# Substitutions in a minibinder against a DM13 domain-containing protein

The starting design was a 92-residue minibinder built from strands and helices, and it could not be placed on its target with any certainty. That target was a DM13 domain-containing protein from an unclassified Leptolyngbya, possibly a single domain of it.

Target sequence: MSTFSGLEGHTTTGSIGVAVIAGVGGDLAFQNFQTDADTSDLRAYLTIRGDLSKRTVDLGALQQTSGSFNVPFPDDTDISLFNVLIVKSGDRCIGKAHIA

Starting binder sequence: SNGAAYIIVMDGKDANGEPALTITMRDENGKEETYTIAQSHPKYVEKIKELNREALKEVRANPKDAAAVREKYEKKFKAIIKAYEEQVAKEQ

Co-folded model of the target and the binder:
């Protein structure tokens, strides 16, 4: 399910999809994203099964921290290798979502 | 804004609350349509996922032509969706 689950005691909601976007970057679509975690330092990572110690793609700081927005991944990323998106607030994992 | 045109594929639910793949397409005029393919039809679900990965690769290879690529793939998505809907109709 592409719906966010909260982690480390946080409530994080919303969903993600894989998007093709004409004229604008961003290949992951965050939909109705919300979190009760501190949003001053949110970052997103593509992972294999949520494991940050293995191969990951650092998607960088989220430019928008709530609502619906798109986040690009690097052009050379084979998205099919990754199945869980992790969002961190600082050093804490605050949400995860399965990638369809 | 006038808004980006896009195609978004994600897991969701159909109108009856059953597991489905959702396909949302927004054209260059901002018209948005959403379709569902039940997870009980995995051939069609996989065809959509494969097509979406193909579209992403082509958009990335042809960034100046992204709008044309999106329109091309919109037609391909709709063809698969039509075939799925015809199959479901035969089953009823």
């Amino acid at each position: 399910m592409s719906t966010f689950s909260g982690l480390e005691g946080h409530t994080t909601t919303g969903s993600i999809g894989v998007a093709v976007i004409a004229g604008v970057g961003g290949d992951l679509a965050f939909q109705n994203f919300q979190t009760d975690a501190d949003t001053s330092d949110l970052r997103a990572y593509l992972t294999i099964r949520g494991d940050l110690s293995k191969r990951t793609v650092d998607l960088g700081a989220l430019q928008q921290t709530s609502g619906s927005f798109n986040v690009p991944f690097p052009d050379d990323t084979d998205i099919s290798l990754f199945n869980v998106l992790i969002v961190k607030s600082g050093d804490r994992c605050i949400g995860k979502a399965h990638i369809a | 804004s006038n808004g980006a045109a896009y195609i978004i594929v994600m897991d969701g639910k159909d109108a009856n609350g059953e597991p489905a793949l959702t396909i949302t397409m927004r054209d260059e005029n901002g018209k948005e349509e959403t379709y569902t393919i039940a997870q009980s039809h995995p051939k069609y679900v996989e065809k959509i996922k494969e097509l979406n990965r193909e579209a992403l690769k082509e958009v990335r290879a042809n960034p100046k032509d992204a709008a044309a690529v999106r329109e091309k793939y919109e037609k391909k998505f709709k063809a698969i969706i039509k075939a799925y809907e015809e199959q479901v109709a035969k089953e009823q």

All structures and binding effects were computed, not measured. Each trial altered the binder and was compared with its parent, the best design up to that point.

## Trial 1: A55Y/L56F

Following A55Y/L56F, the complex showed impaired predicted binding. Two neighboring residues in the binder's first helix became aromatic, adding bulk and hydrophobic surface. Neither parent nor variant had a reliable pose, so contacts could not explain the decline.

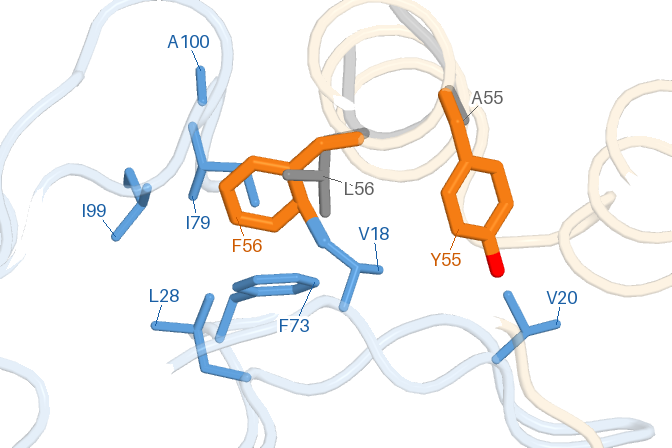
A55Y/L56F with target residues including Val18, Val20 and Phe73, the old binder laid onto the new pose (old side chains gray, new ones orange, target residues blue). Here and below, any dashes link polar atoms that lie close in one sampled model; a bond that most other predictions lack is treated as absent in the text.

## Trial 2: N52Y

The bottom line on N52Y was poorer predicted binding. A small polar amide in the first helix gave way to a large aromatic ring. The binder's placement stayed uncertain, leaving the cause open.

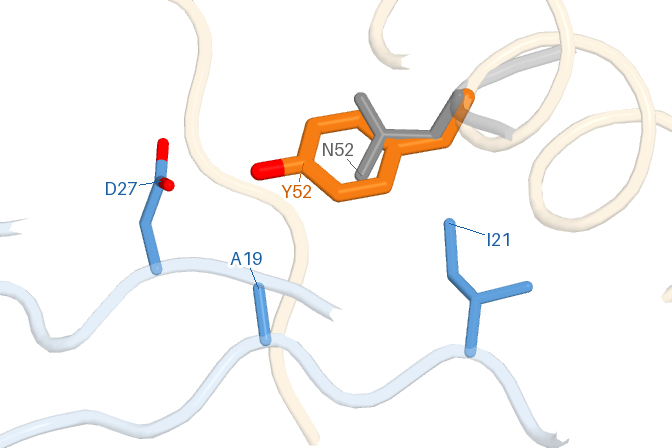
N52Y with target Ala19, Ile21 and Asp27, the old binder laid onto the new pose.

## Trial 3: K49I/R60H

For K49I/R60H, the computed consequence for complex formation was a loss. The first helix gave up two long, positively charged side chains for a branched hydrophobe and a shorter imidazole. No dependable interface emerged, and the two effects could not be separated.

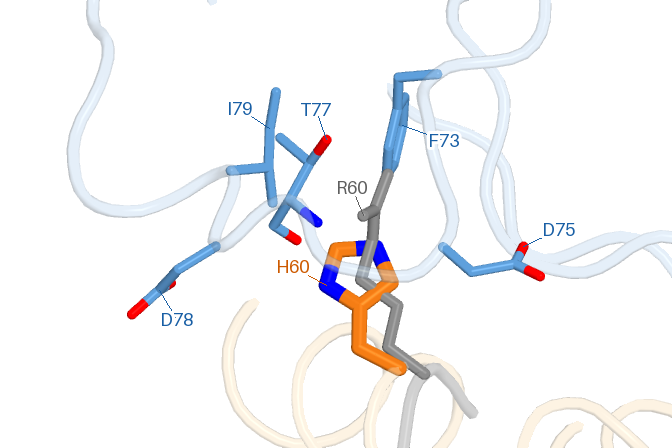
R60H with target Phe73, Asp75 and Ile79, the old binder laid onto the new pose.

## Trial 4: D11F/A83K

Modeling suggested that, upon D11F/A83K, the binder lost affinity for the target. The first strand traded an acid for an aromatic ring, and the second helix gained a positive charge. There were no trustworthy contacts to interpret.

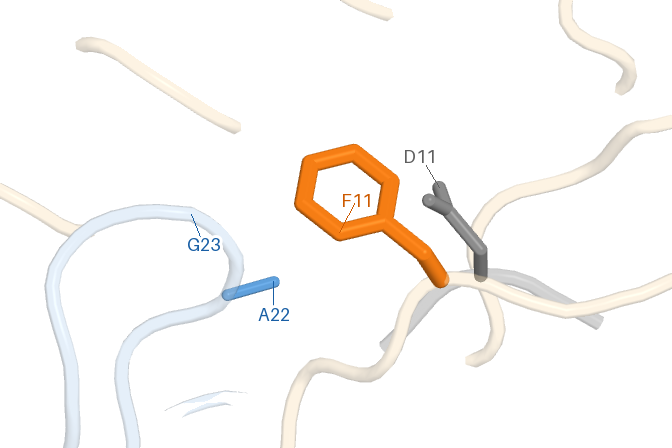
D11F with target Ala22 and Gly23, the old binder laid onto the new pose.

## Trial 5: D11H/R53E

In summary, D11H/R53E was a predicted setback. Histidine replaced the acid in the first strand, while a charge in the first helix was reversed. Docking remained ambiguous and implicated neither substitution in particular.

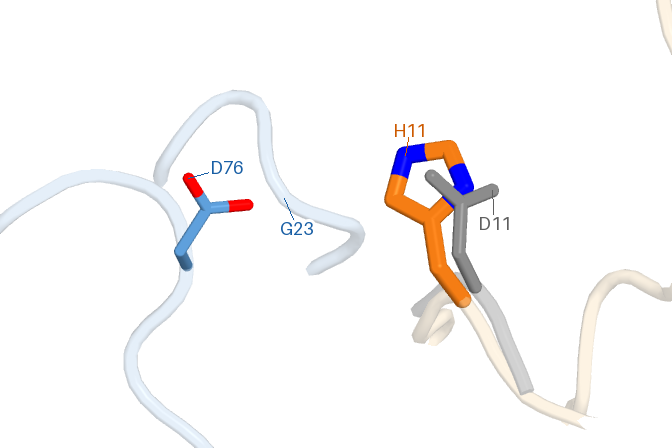
D11H with target Gly23 and Asp76, the old binder laid onto the new pose.

## Trial 6: D11N

Predicted affinity after D11N stood below that of the parent. Asparagine kept the shape of aspartate without its charge, which hinted that the charge mattered, though no settled pose was available to show how. The starting design remained the parent.

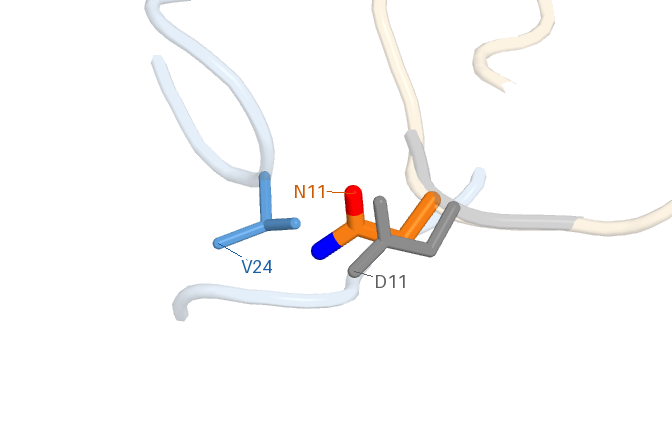
D11N with target Val24, the old binder laid onto the new pose.

## Trial 7: K49L

Following K49L, the complex showed improved predicted binding. The binder now took up a well-defined pose, with Leu49 of its first helix resting against the target's C-terminal Ala100. An uncharged, nonpolar side chain plausibly suited that methyl group better than lysine did. Isoleucine had not helped in trial 3, but it differs in shape and had come with R60H. K49L was carried forward.

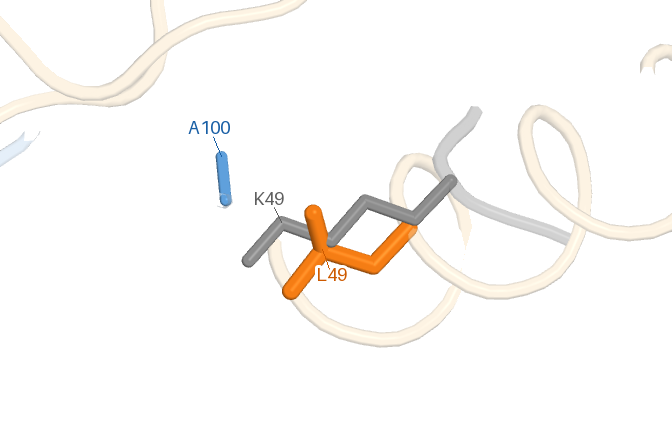
K49L with target Ala100.

## Trial 8: D11V

The bottom line on D11V was weaker predicted binding. In the parent, the binder's Asp11 lay against target Met1, Ser2 and Ala100. Its side chain hydrogen-bonded to target Ser2 and His98, and its backbone also bonded to Ser2. Valine's side chain cannot make such bonds, which may be why the pose became uncertain.

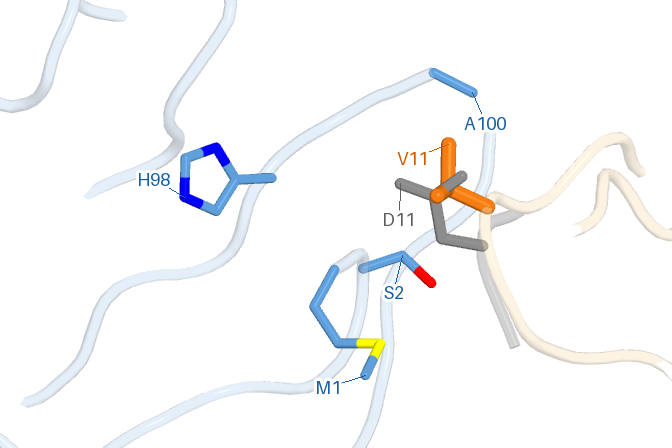
D11V with target Met1, Ser2, His98 and Ala100.

## Trial 9: A66W

For A66W, the computed consequence was a large loss in binding. Ala66, in the binder's second helix, had sat against Ala22 in a target loop. The variant could not be docked reliably, probably because a space that fitted a methyl group had no room for an indole.

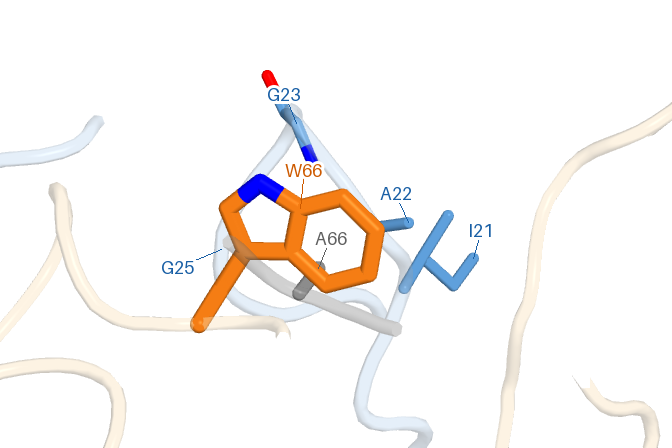
A66W with target Ile21, Ala22, Gly23 and Gly25.

## Trial 10: K13Y

Modeling suggested that, upon K13Y, the binder lost affinity. Lys13, in a binder loop, had leaned on target Met1, and with tyrosine the placement became doubtful. A flexible chain may accommodate the target's N-terminus better than a rigid ring, although this one contact explained little.

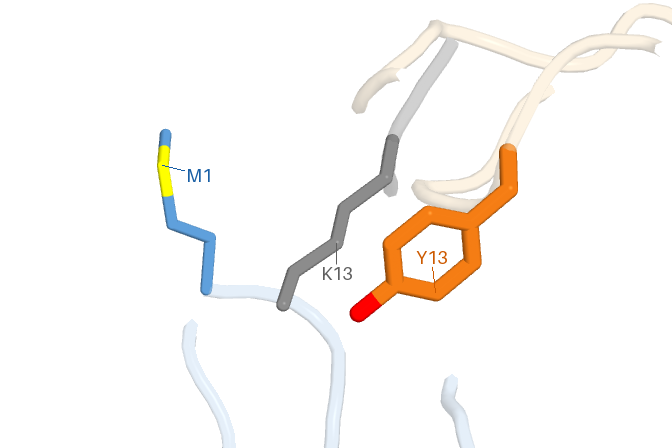
K13Y with target Met1.

## Trial 11: L21V

L21V amounted to a major predicted setback. Leu21, on the binder's second strand, had only grazed target Ala100, yet the shorter valine left no convincing pose. So light a contact did not account for the result; the leucine may also have supported the binder's own fold.

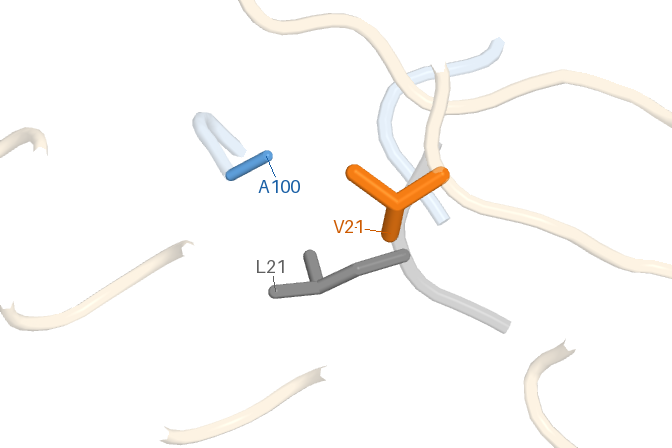
L21V with target Ala100.

## Trial 12: D11L/A67V

Predicted affinity after D11L/A67V stood below the parent's, and the pose was no longer clear. Leucine, like valine before it, removed the carboxylate through which binder Asp11 bonded to target Ser2 and His98. Ala67, in the binder's second helix, had just brushed target Ala22 and Gly23, where valine may have been crowded. Either substitution could have contributed.

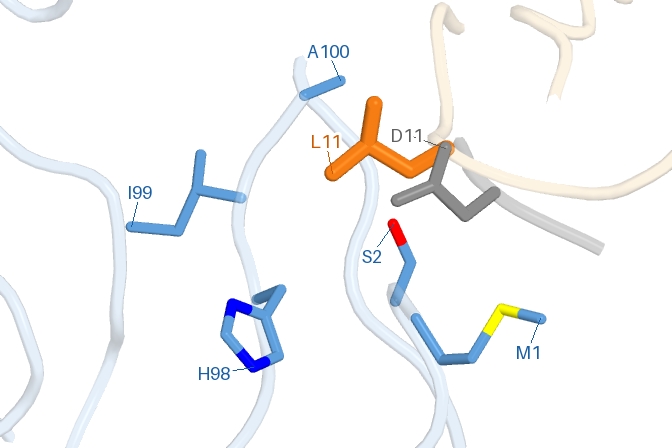
D11L with target Met1, Ser2, His98 and Ala100.

## Trial 13: L56E

Following L56E, the complex showed severely impaired predicted binding. Leu56, in the binder's first helix, had nestled against target Gly26, Phe73 and Ile79. Burying a carboxylate on this nonpolar patch would be costly, a likely reason why no definite binding mode survived.

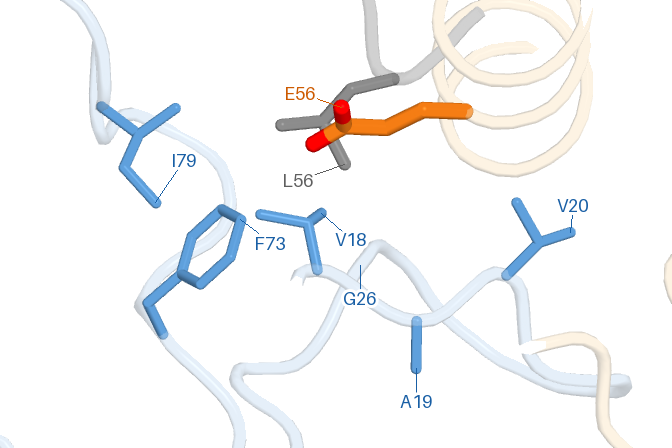
L56E with target residues including Gly26, Phe73 and Ile79.

## Trial 14: R53K/L56F

The bottom line on R53K/L56F was much poorer predicted binding, with no reliable placement. Arg53, in the binder's first helix, had rested against target Ser80; lysine kept its charge but not its broad guanidinium group. Phenylalanine was hydrophobic like the binder's Leu56, but perhaps too large beside target Gly26, Phe73 and Ile79. L56F had also featured in the decline of trial 1, but was never tried alone.

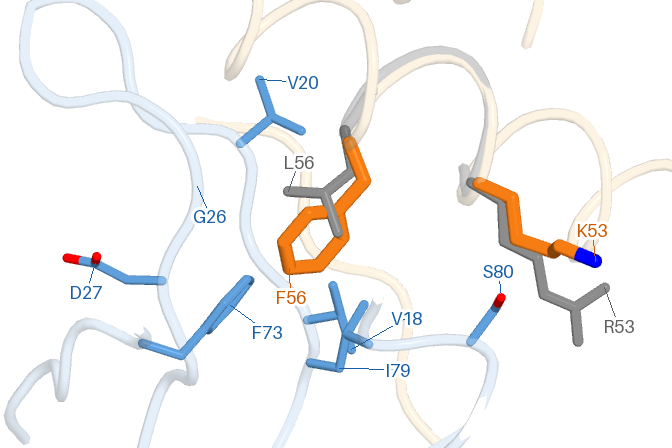
R53K/L56F with target residues including Gly26, Phe73, Ile79 and Ser80, the variant laid onto the parent's pose.

## Trial 15: R60Y

For R60Y, the computed consequence was a steep loss in binding. Arg60, in the binder's first helix, had lain along target Phe73 and Asp75 and hydrogen-bonded to the backbone of Pro74 and Asp75. With tyrosine the pose was unresolved. Like the histidine in trial 3, it lacked arginine's reach and multiple hydrogen-bond donors, which this acidic loop appeared to favor.

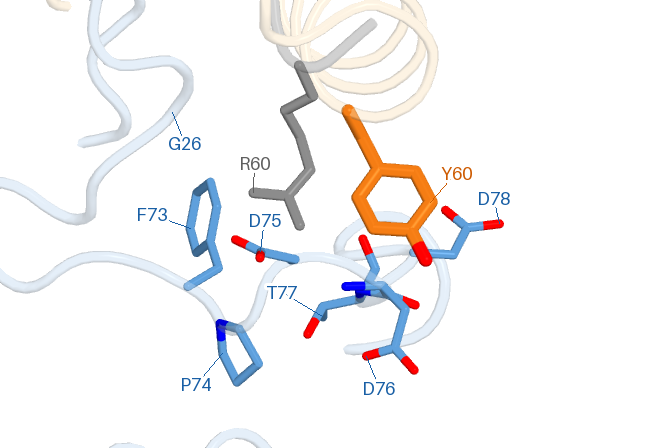
R60Y with target residues including Phe73, Pro74 and Asp75.

## Trial 16: V9E/K13I

Modeling suggested that, upon V9E/K13I, the binder lost a great deal of affinity, along with its defined pose. Val9, on the binder's first strand, had been paired backbone to backbone with target Val18. Glutamate could in principle keep that bond, but it favors strands less and brought a charge near a nonpolar residue. Isoleucine also replaced the binder lysine that had touched target Met1, so the cause could not be isolated.

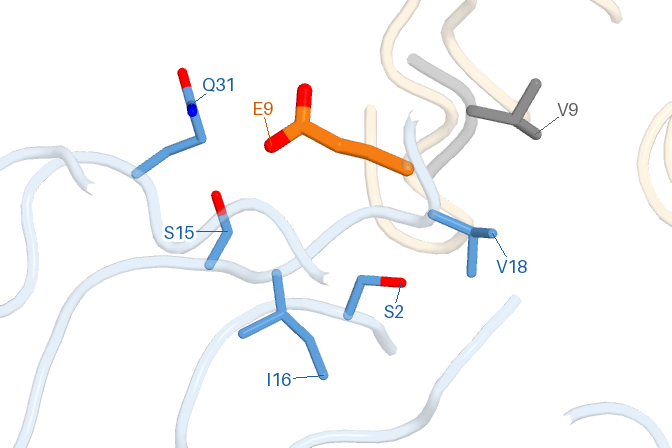
V9E with target residues including Ser2, Ile16 and Val18, the variant laid onto the parent's pose.

## Trial 17: L49A

In summary, L49A was a large predicted setback. The binder's Leu49 had reached target Ala100, whereas the alanine variant had no dependable pose. Together with trial 7, this suggested that removing lysine's charge was not enough, and that the position needed a nonpolar side chain of leucine's length and shape.

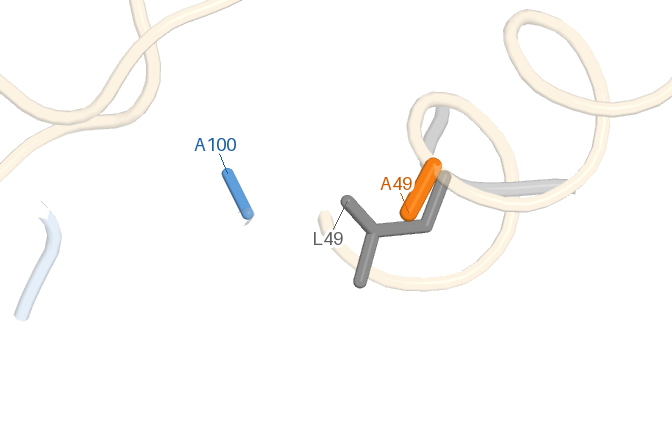
L49A with target Ala100.

## Trial 18: L56I/R70F

Predicted affinity after L56I/R70F stood far above the parent's. In the binder's first helix, Ile56 kept leucine's contacts with target Gly26 and Phe73, gave up Ile79, and gained Ala19 and Val20. In the second helix, Arg70 had only skimmed target Val20 and Ala22, whereas Phe70 settled against both.

Elsewhere, binder Ile7 gained contact with target Val20, binder Asp11 formed a backbone-to-backbone hydrogen bond with target Ser2, and binder Asn52 bonded to the backbone of target Val18. Binder Arg60 lost its bond to the backbone of target Asp75. Fuller nonpolar burial of Val20 was a plausible source of the gain, but neither substitution could be credited alone. Both were carried forward.

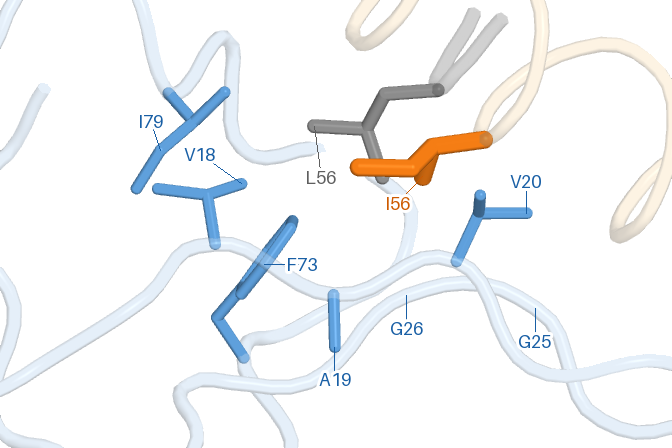
L56I with target residues including Ala19, Val20, Gly26, Phe73 and Ile79.

## Trial 19: D11S/A66F

Following D11S/A66F, the complex showed greatly impaired predicted binding and no clear pose. In the new parent, binder Asp11 touched target Met1 and Ala100 and bonded to Ser2 through its backbone, while binder Ala66 sat against target Gly23. Serine shortened and neutralized the first side chain, and phenylalanine may have crowded the target loop as tryptophan seemed to. The two effects were not separable, and the parent was kept.

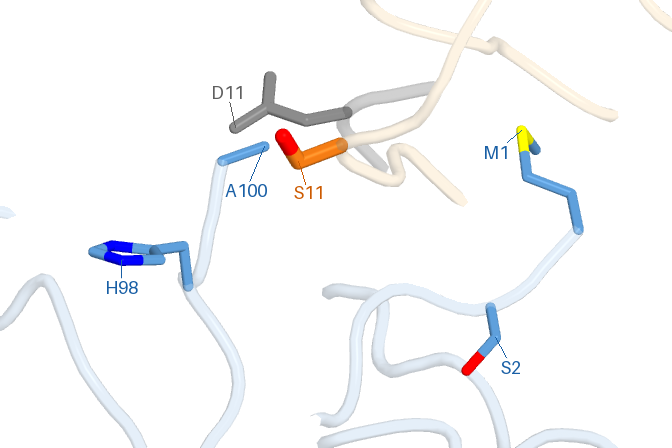
D11S with target Met1, Ser2, His98 and Ala100.

## The best design

The best design came from trial 18 and carried K49L/L56I/R70F. Its predicted binding was far better than that of the starting design, and its interface was modeled with confidence.

Final binder sequence: SNGAAYIIVMDGKDANGEPALTITMRDENGKEETYTIAQSHPKYVEKILELNREAIKEVRANPKDAAAVFEKYEKKFKAIIKAYEEQVAKEQ

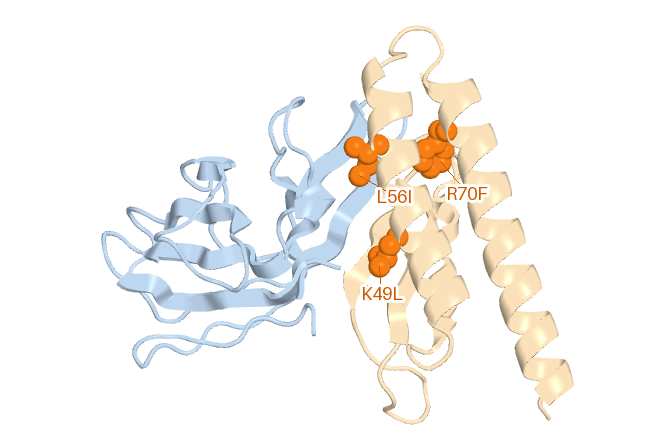
The whole final complex, with the target pale blue, the binder pale orange and the side chains that differ from the start as orange spheres.

## What the predictions favor for this target

The predictions favored a binder that paired with the target's strand and covered the nonpolar surface beside it. Binder Ala5, Ile7, Val9 and Asp11 made backbone hydrogen bonds with target Ala22, Val20, Val18 and Ser2, respectively, and the amide of binder Asn52 added a bond to the Val18 backbone. Binder Tyr6, Ile8 and Met10 laid hydrophobic side chains over the target's Ile16 to Ile21 stretch.

Target Val20 was the center of the nonpolar contacts, surrounded by binder Ile7, Ala55, Ile56, Val59 and Phe70. The preferred combination was a medium-sized aliphatic residue at binder position 56 and an aromatic ring at 70, with leucine at 49 to reach target Ala100.

At the edges, the models favored keeping binder Arg60, which in the final design formed a salt bridge with target Asp75 and hydrogen-bonded to the backbone of Gly26, Phe73 and Pro74. They also favored a small residue at binder position 66, against the target's Ala22–Gly23 loop, and aspartate at 11, near the target's termini. Every variant that replaced this aspartate fared worse, though several carried a second substitution.

The predictions argued against an acid at binder position 56, bulky rings at 66, tyrosine at 13, 52 or 60, and shortening Leu21 or Leu49. Added hydrophobic bulk was not favorable in itself; it appeared to help only where it matched the space the target offered.